# Interface substitutions in a minibinder against a Pseudomonas HigB toxin

The starting design, an 88-residue minibinder, lay with its second and fourth helices and nearby loops against a Pseudomonas type II toxin-antitoxin system HigB family toxin. All structures and outcomes were computational predictions, untested by experiment.

Target sequence: MKLLGIKKLASLKGESVLIDRWVSSWVSEVTHASWKQANDVSEQFPTVTVVDGELYSFSIERTGIEVWLKIAFAQGIAIITELSRKP

Starting sequence: QNNYGFLKDEKSKKEYLEAKKIIEEYLKEKGLPPAKDLEEILIWVYVLYAEGGEGKELAKKAIEILDEILKDSKYRDIVEELKELINQ

Modelled complex:
Amino acid sequence: MKLLGIKKLASLKGESVLIDRWVSSWVSEVTHASWKQANDVSEQFPTVTVVDGELYSFSIERTGIEVWLKIAFAQGIAIITELSRKP
Amino acid sequence: QNNYGFLKDEKSKKEYLEAKKIIEEYLKEKGLPPAKDLEEILIWVYVLYAEGGEGKELAKKAIEILDEILKDSKYRDIVEELKELINQ
Repeated sequence: MKLLGIKKLASLKGESVLIDRWVSSWVSEVTHASWKQANDVSEQFPTVTVVDGELYSFSIERTGIEVWLKIAFAQGIAIITELSRKP
Repeated sequence: QNNYGFLKDEKSKKEYLEAKKIIEEYLKEKGLPPAKDLEEILIWVYVLYAEGGEGKELAKKAIEILDEILKDSKYRDIVEELKELINQ
């Protein structure tokens, strides 16, 4: 997928080794993925939250941090719309 | 009306609708559905740029409008990324 909004993840850099590794792996997996439909996303990331057919939330384990991704399957483009933190 | 919550004044809302119109007139001409929200507009700016020719010119026009209205928003980084691509 072409991934837009990667700079949003820069705010997480150096917060912890766990987060840095997750971000690096996640960006690599997304940019190399060829998702054609919502099921492809869930198969690759079984813990993903499907908000609707186009909007997905990826939780960084035990951090309360979520990465929000909008996916345009027909165009092969994904856009990071938001980072959020749960208390 | 959709996704106006990030726009603070009537001028910005009018400019957003102008940029949206540029994208949606192209989509309508191609028999494609209208863009649902701002993220889809930004995605289409990239797609139009990548197509080149008339698409690239429409992308430039749209991003110049969006740059002004989104500079203090959560979309600033995406707009800057698109501007960098388009102006290369």

Binder Leu42, Ile43, Tyr46 and Ile78 covered a strand surface that included target Ala72, Ile77 and Ile79. Around it, binder Lys36, Asp37, Lys74 and Asp77 formed salt bridges with target Glu54, Lys70, Glu82 and Lys8, respectively. Each variant was made from and compared with the best design so far, termed the parent sequence. Residues below belong to the binder unless marked as target.

## p.Asp37Phe/p.Glu39Asp/p.Lys74Glu

Predicted binding was far weaker, and no reliable pose emerged. In the parent sequence, Glu39 had rested on target Lys70 and Thr81, while loop residues Asp37 and Lys74 paired with target Lys70 and Glu82. Removing one charge and reversing another may have undone both salt bridges.

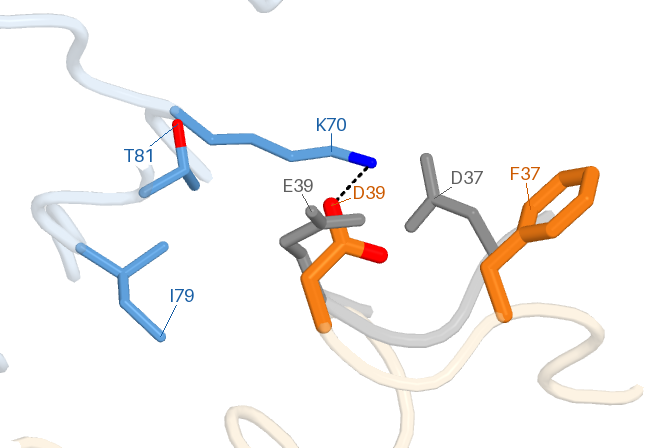
p.Glu39Asp and p.Asp37Phe beside target Lys70, Ile79 and Thr81, with old side chains gray, new ones orange and target residues blue. In every panel, a dashed line is a polar contact in that particular model; a bond that most other predictions lack is treated as absent in the text.

## p.Glu40Arg/p.Leu42Glu/p.Glu81Trp

Computed binding went down sharply, and the binder could not be placed with confidence. Arg40 might have suited target Glu54, but Glu42 put a charge where leucine had covered target Ile79. Bulky Trp81 also replaced a hydrogen bond partner of the target Gly5 backbone.

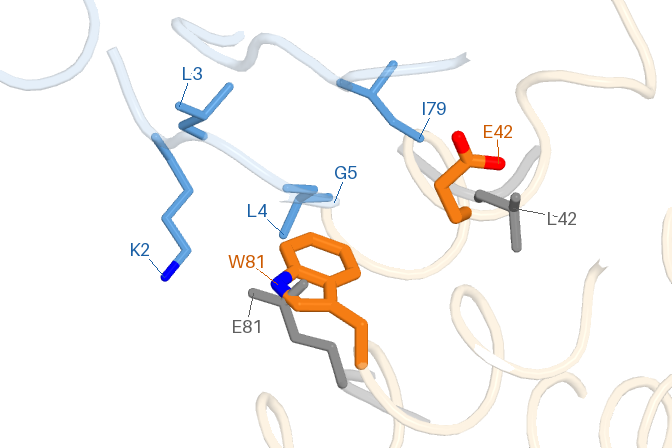
p.Glu81Trp and p.Leu42Glu, laid onto the parent pose, with target Leu4, Gly5 and Ile79.

## p.Ala35Pro/p.Lys36Arg/p.Val47Gln

This variant outperformed the starting design in silico and became the parent sequence. In helix 2, Gln47 kept valine's contact with target Gln75 and added a hydrogen bond through its amide. Arg36 preserved the salt bridge to target Glu54, and Pro35, though without a lasting target contact, may have stiffened the loop. Their contributions were not separated.

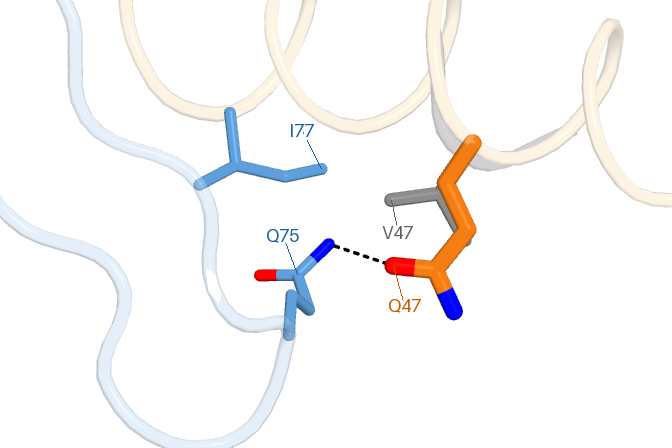
p.Val47Gln with target Gln75 and Ile77.

## p.Asp37Lys/p.Glu40Tyr/p.Gln47Tyr/p.Glu81Tyr

Predicted affinity decreased greatly. Tyr40 and Tyr81 formed hydrogen bonds with target Glu54 and Lys2, but those from position 47 to target Gln75 and position 81 to target Gly5 disappeared, as did the salt bridge from Glu84 to target Lys7. Lys37 also set a positive charge beside target Lys70, plausibly turning attraction into repulsion.

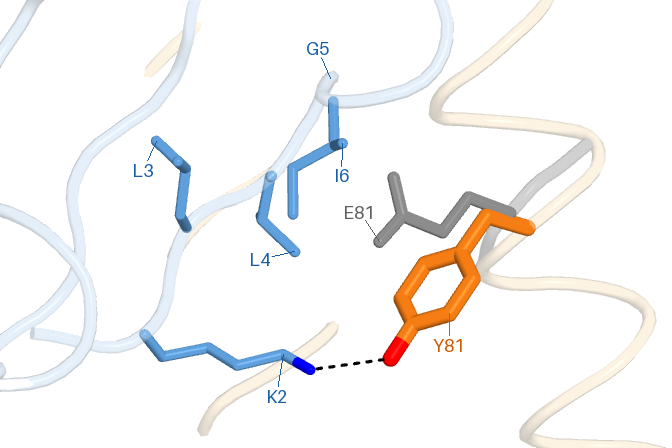
p.Glu81Tyr with target Lys2, Leu4 and Gly5.

## p.Arg36Lys/p.Glu39Asp/p.Trp44Phe/p.Gln47Ser

By the model, this variant was much less likely to bind. Lys36 and Phe44 kept their predecessors' partners, and Asp39 even gained a salt bridge to target Lys70. However, the short Ser47 no longer hydrogen-bonded to target Gln75, and Lys74 parted from target Glu82, losses that may have outweighed the gain.

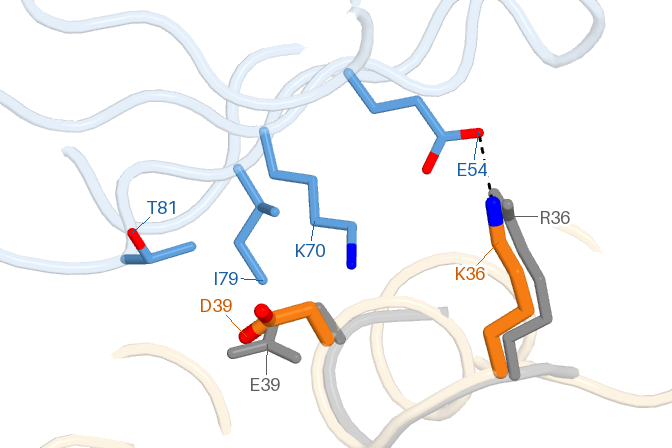
p.Glu39Asp and p.Arg36Lys with target Glu54, Lys70 and Thr81.

## p.Glu39Ile/p.Tyr46Thr

The pair underperformed badly in silico. Ile39 still lay against target Lys70, but Thr46 reached only target Ile77, whereas the tyrosine ring had also spanned target Lys2 and Leu4. Leu42 lost target Ile79 as well, suggesting that helix 2 sat less snugly.

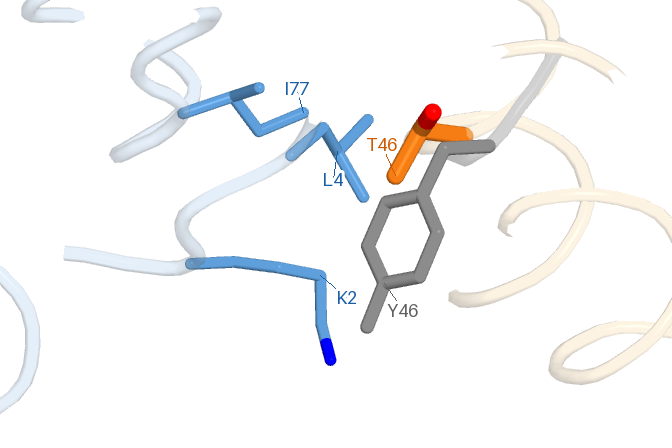
p.Tyr46Thr with target Lys2, Leu4 and Ile77.

## p.Glu24Asp/p.Glu39Ala/p.Gly55Asn/p.Ala62Val

Predicted binding was stronger, and all four substitutions were carried forward. Only position 39 met the target, where alanine merely grazed target Lys70 and Ile79. Neighbouring Glu40 now formed a salt bridge with target Lys70, and Tyr75 reached target Thr81, although Gln47 lost its hydrogen bond. The smaller side chain may have made room for these contacts, but the substitutions in helices 1 and 3 could also have contributed.

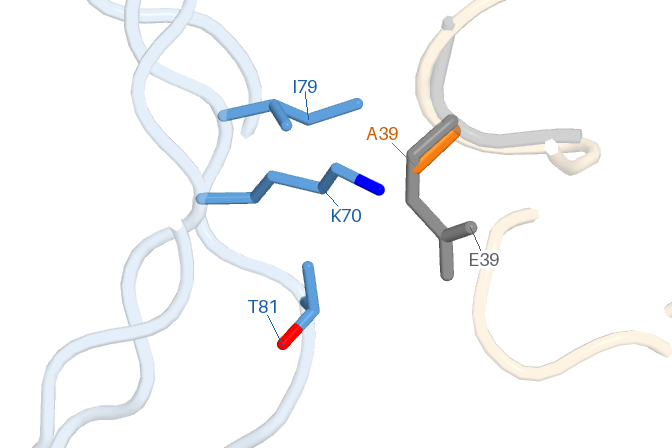
p.Glu39Ala with target Lys70, Ile79 and Thr81.

## p.Gln47His/p.Asp77Ile

Computed binding went down. His47, like the glutamine, only brushed target Gln75 and Ile77. In helix 4, Ile77 lay against target Lys7 and Lys8 but could not replace the aspartate's salt bridge to the latter, a likely cost beside these positive charges.

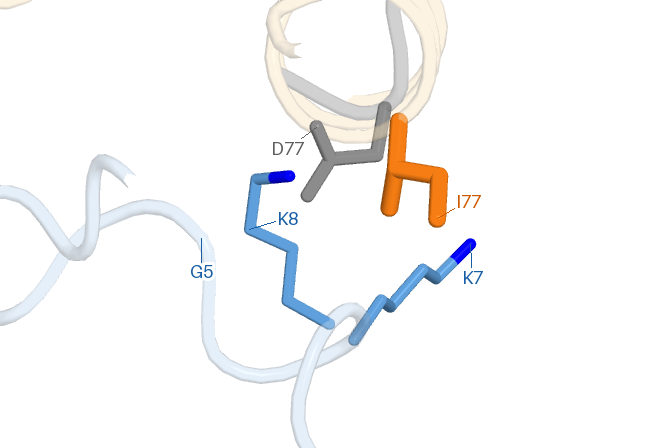
p.Asp77Ile with target Gly5, Lys7 and Lys8.

## p.Arg36Gln/p.Leu42Phe/p.Asp77Ile

Predicted affinity decreased. Phe42 kept leucine's contact with target Ile79, but neutral Gln36 and Ile77 gave up the salt bridges to target Glu54 and Lys8. The bridge from Lys74 to target Glu82 also broke, consistent with a loss of charge complementarity around the rim.

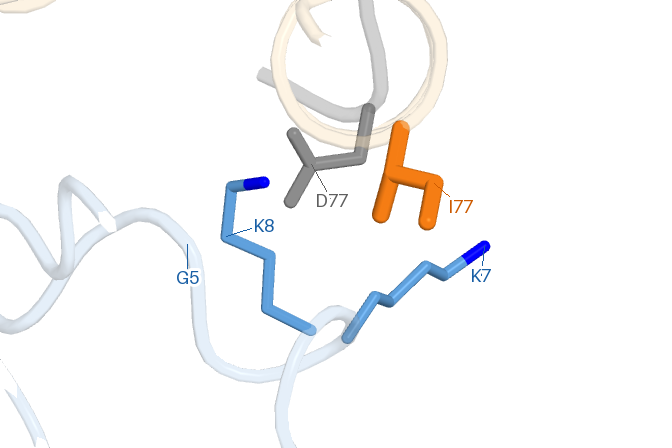
p.Asp77Ile near target Gly5, Lys7 and Lys8.

## p.Tyr75Phe/p.Ile78Val

The model rated this variant more likely to bind, and it became the parent sequence. Without the hydroxyl, loop residue Phe75 contacted target Ile79 as well as Thr81. The smaller Val78 stayed on target Ile79 and exchanged target Gly5 for Leu4. Together they appeared to fit the hydrophobic surface more closely.

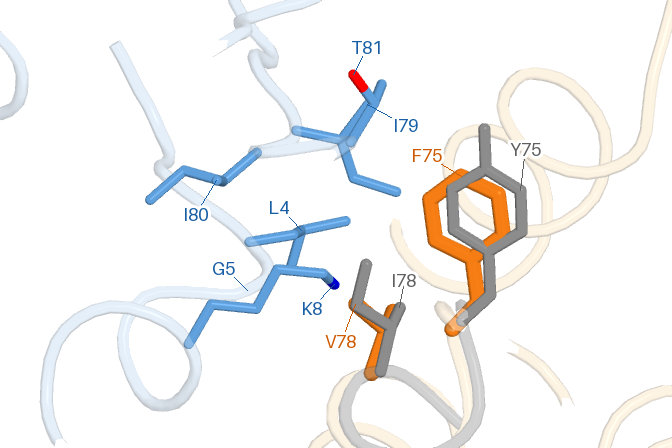
p.Ile78Val and p.Tyr75Phe with target Leu4, Gly5, Ile79 and Thr81.

## p.Tyr46Trp/p.Val78Thr/p.Glu81Ser/p.Glu84Asp

Computed binding fell steeply, leaving no dependable pose. Tyr46, Val78 and Glu81 had all touched target Leu4, and Glu84 had paired with target Lys7. A larger ring, a hydroxyl in a nonpolar site and two shortened side chains could each have disturbed this region.

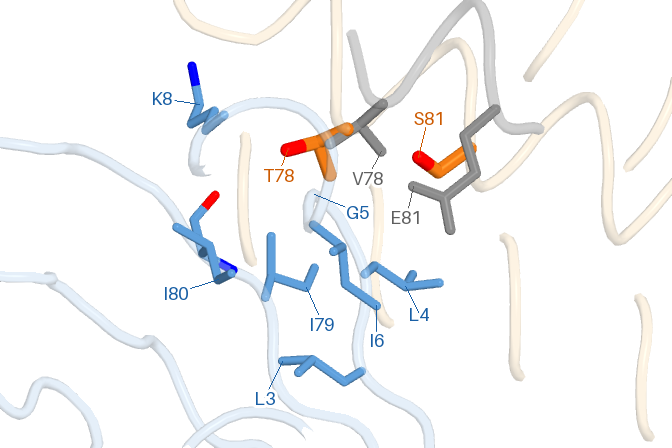
p.Val78Thr and p.Glu81Ser with target Leu4, Gly5 and Ile79.

## p.Arg36Lys/p.Ala39Glu/p.Phe75Tyr/p.Val78Ile

Restoring these four starting residues made predicted binding much weaker. Lys36 still paired with target Glu54, and Glu39 returned to target Lys70 and Thr81. Tyr75, however, held no consistent target contact, and Ile78 traded target Leu4 for Gly5. The result supported the retained residues at these positions as a group.

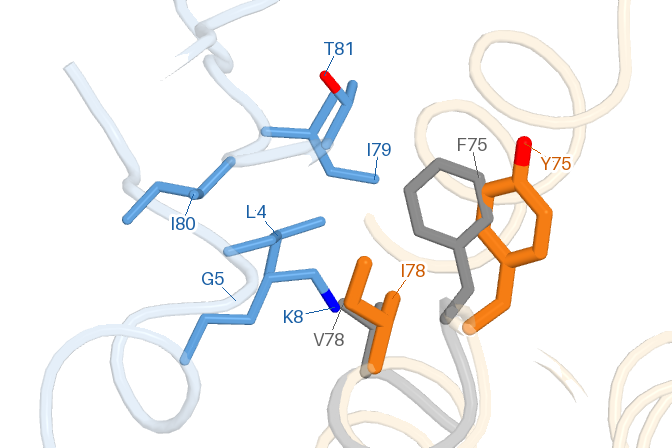
p.Val78Ile and p.Phe75Tyr with target Leu4, Gly5, Ile79 and Thr81.

## p.Leu42Met/p.Trp44Ile/p.Gln47Gly/p.Asn55Gly

This variant underperformed the parent sequence in silico. Met42 stayed on target Ile79, but Ile44 lacked the tryptophan's contact with target Gln75, and Val78 slipped off target Leu4. The glycines had little contact to lose, though they may have destabilized helices 2 and 3.

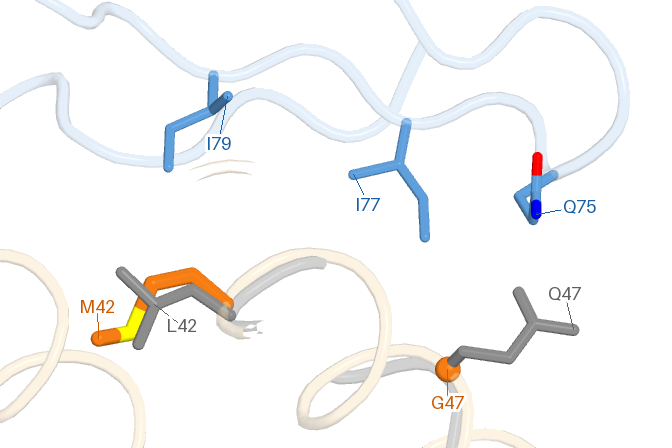
p.Leu42Met and p.Gln47Gly with target Gln75, Ile77 and Ile79.

## p.Asp37Pro/p.Ile43Val

Predicted affinity dropped markedly. Val43 retained isoleucine's contacts and added target Gln75, but Pro37 could not form the salt bridge to target Lys70. Arg36 also lost target Glu54 and Leu42 lost target Ile79, suggesting that the loop and adjoining helix had shifted.

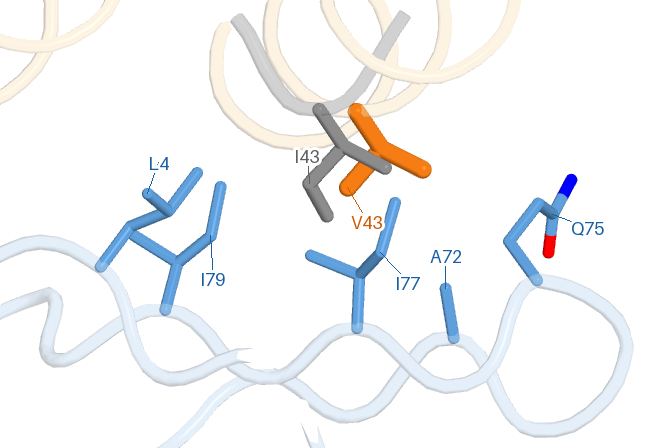
p.Ile43Val with target Ala72, Gln75, Ile77 and Ile79.

## p.Ile43Trp/p.Tyr46Trp/p.Phe75Leu

By the model, binding became far less likely. Trp43 spread toward target Glu54, Lys70 and Ile71, yet positions 42, 43 and 75 all lost target Ile79, and Trp46 lost target Leu4. The larger rings seemed to reach more of the surface at the expense of its hydrophobic centre.

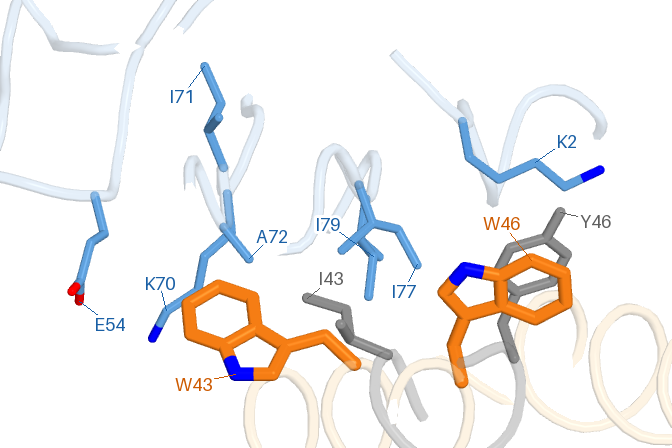
p.Ile43Trp and p.Tyr46Trp with target Lys2, Glu54, Lys70, Ala72, Ile77 and Ile79.

## p.Asp77Ile/p.Glu81Lys/p.Leu82Ala/p.Glu84Lys

Computed binding went down heavily, with no credible placement of the binder. Leu82 had only skimmed target Leu4, but the three acids had engaged target Lys8, Gly5 and Lys7. Replacing them with an isoleucine and two lysines probably made helix 4 repel this basic patch.

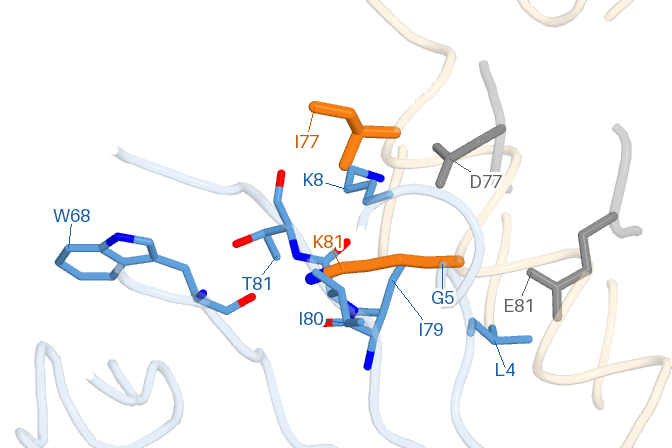
p.Glu81Lys and p.Asp77Ile, laid onto the parent pose, with target Leu4, Gly5 and Lys8.

## p.Arg36Gln/p.Ala39Leu/p.Leu42Met/p.Asp77Glu

Predicted binding weakened substantially. Met42 and Glu77 preserved the earlier contacts, whereas Gln36 lost the salt bridge to target Glu54. Leu39 settled on target Lys70, Ile79 and Thr81 while Phe75 lost the latter two, so the larger side chain may have displaced the ring.

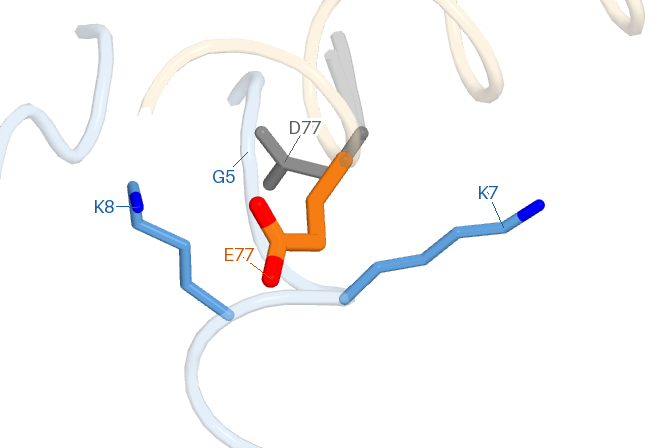
p.Asp77Glu with target Gly5, Lys7 and Lys8.

## p.Glu40Met/p.Gln47Lys

The variant was less likely to bind, by the model. Met40 touched target Lys70 and Ala72 and removed a negative charge near target Glu54, but forfeited the salt bridge to target Lys70, which perhaps mattered more. Lys47 rested on target Ile77 without finding a charged partner.

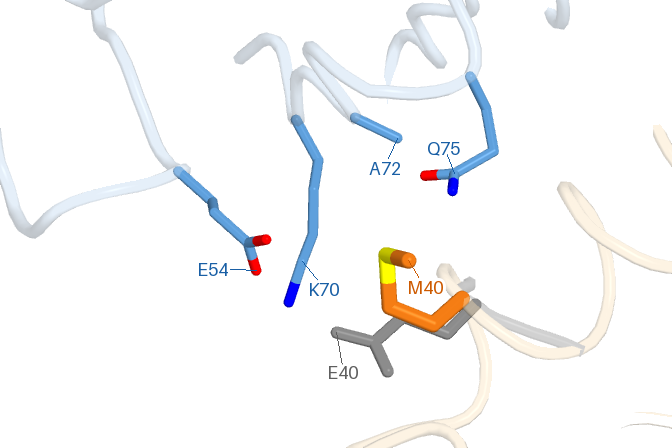
p.Glu40Met with target Glu54, Lys70 and Ala72.

## p.Glu40Tyr/p.Tyr46Glu

Predicted affinity decreased by a wide margin. Tyr40 exchanged the salt bridge to target Lys70 for a hydrogen bond to target Glu54. Glu46 still touched target Lys2, Leu4 and Ile77, but a carboxylate was probably a poor replacement for a ring on this largely nonpolar surface.

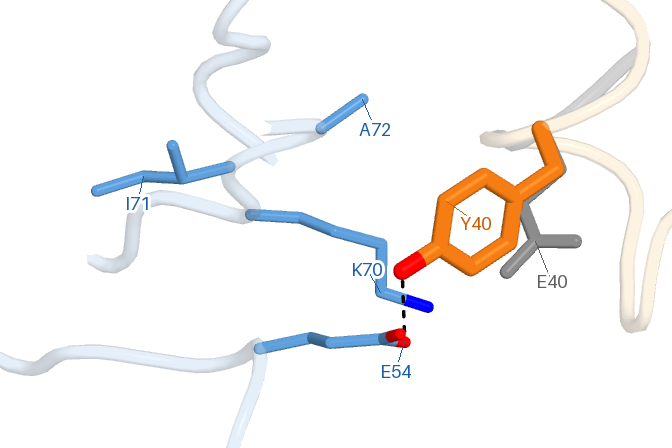
p.Glu40Tyr with target Glu54, Lys70 and Ala72.

## Final design and target preferences

The best design came from p.Tyr75Phe/p.Ile78Val and also carried p.Glu24Asp/p.Ala35Pro/p.Lys36Arg/p.Glu39Ala/p.Val47Gln/p.Gly55Asn/p.Ala62Val. It far outperformed the starting design in silico, and its interface was modelled with confidence.

Final sequence: QNNYGFLKDEKSKKEYLEAKKIIDEYLKEKGLPPPRDLAEILIWVYQLYAEGGENKELAKKVIEILDEILKDSKFRDVVEELKELINQ

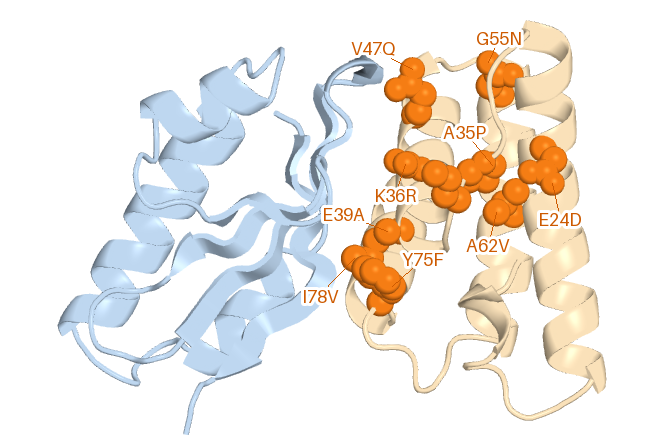
The final complex, with the target pale blue, the binder pale orange and side chains that differ from the start as orange spheres.

Because substitutions always came in groups, preferences at single positions remained inferences. The predictions favored a closely fitted nonpolar centre, with Leu42, Ile43, Phe75 and Val78 around target Ile79, and the Tyr46 ring across target Lys2, Leu4 and Ile77. A small residue at position 39 appeared to leave room for Phe75, while Trp44 covered target Gln75.

At the rim, they favored complementary charges: Arg36 for target Glu54, Asp37 and Glu40 for target Lys70, Asp77 for target Lys8 and Glu84 for target Lys7. Glu81 and Lys74 supplied hydrogen bonds involving backbone atoms, to target Gly5 and Lys8, respectively.

The predictions disfavored variants that removed or reversed these rim charges, put polar side chains at positions 42 or 78, replaced Tyr46, or introduced tryptophan at position 43. Extra contacts from larger side chains did not make up for lost salt bridges or poorer coverage of target Leu4 and Ile79.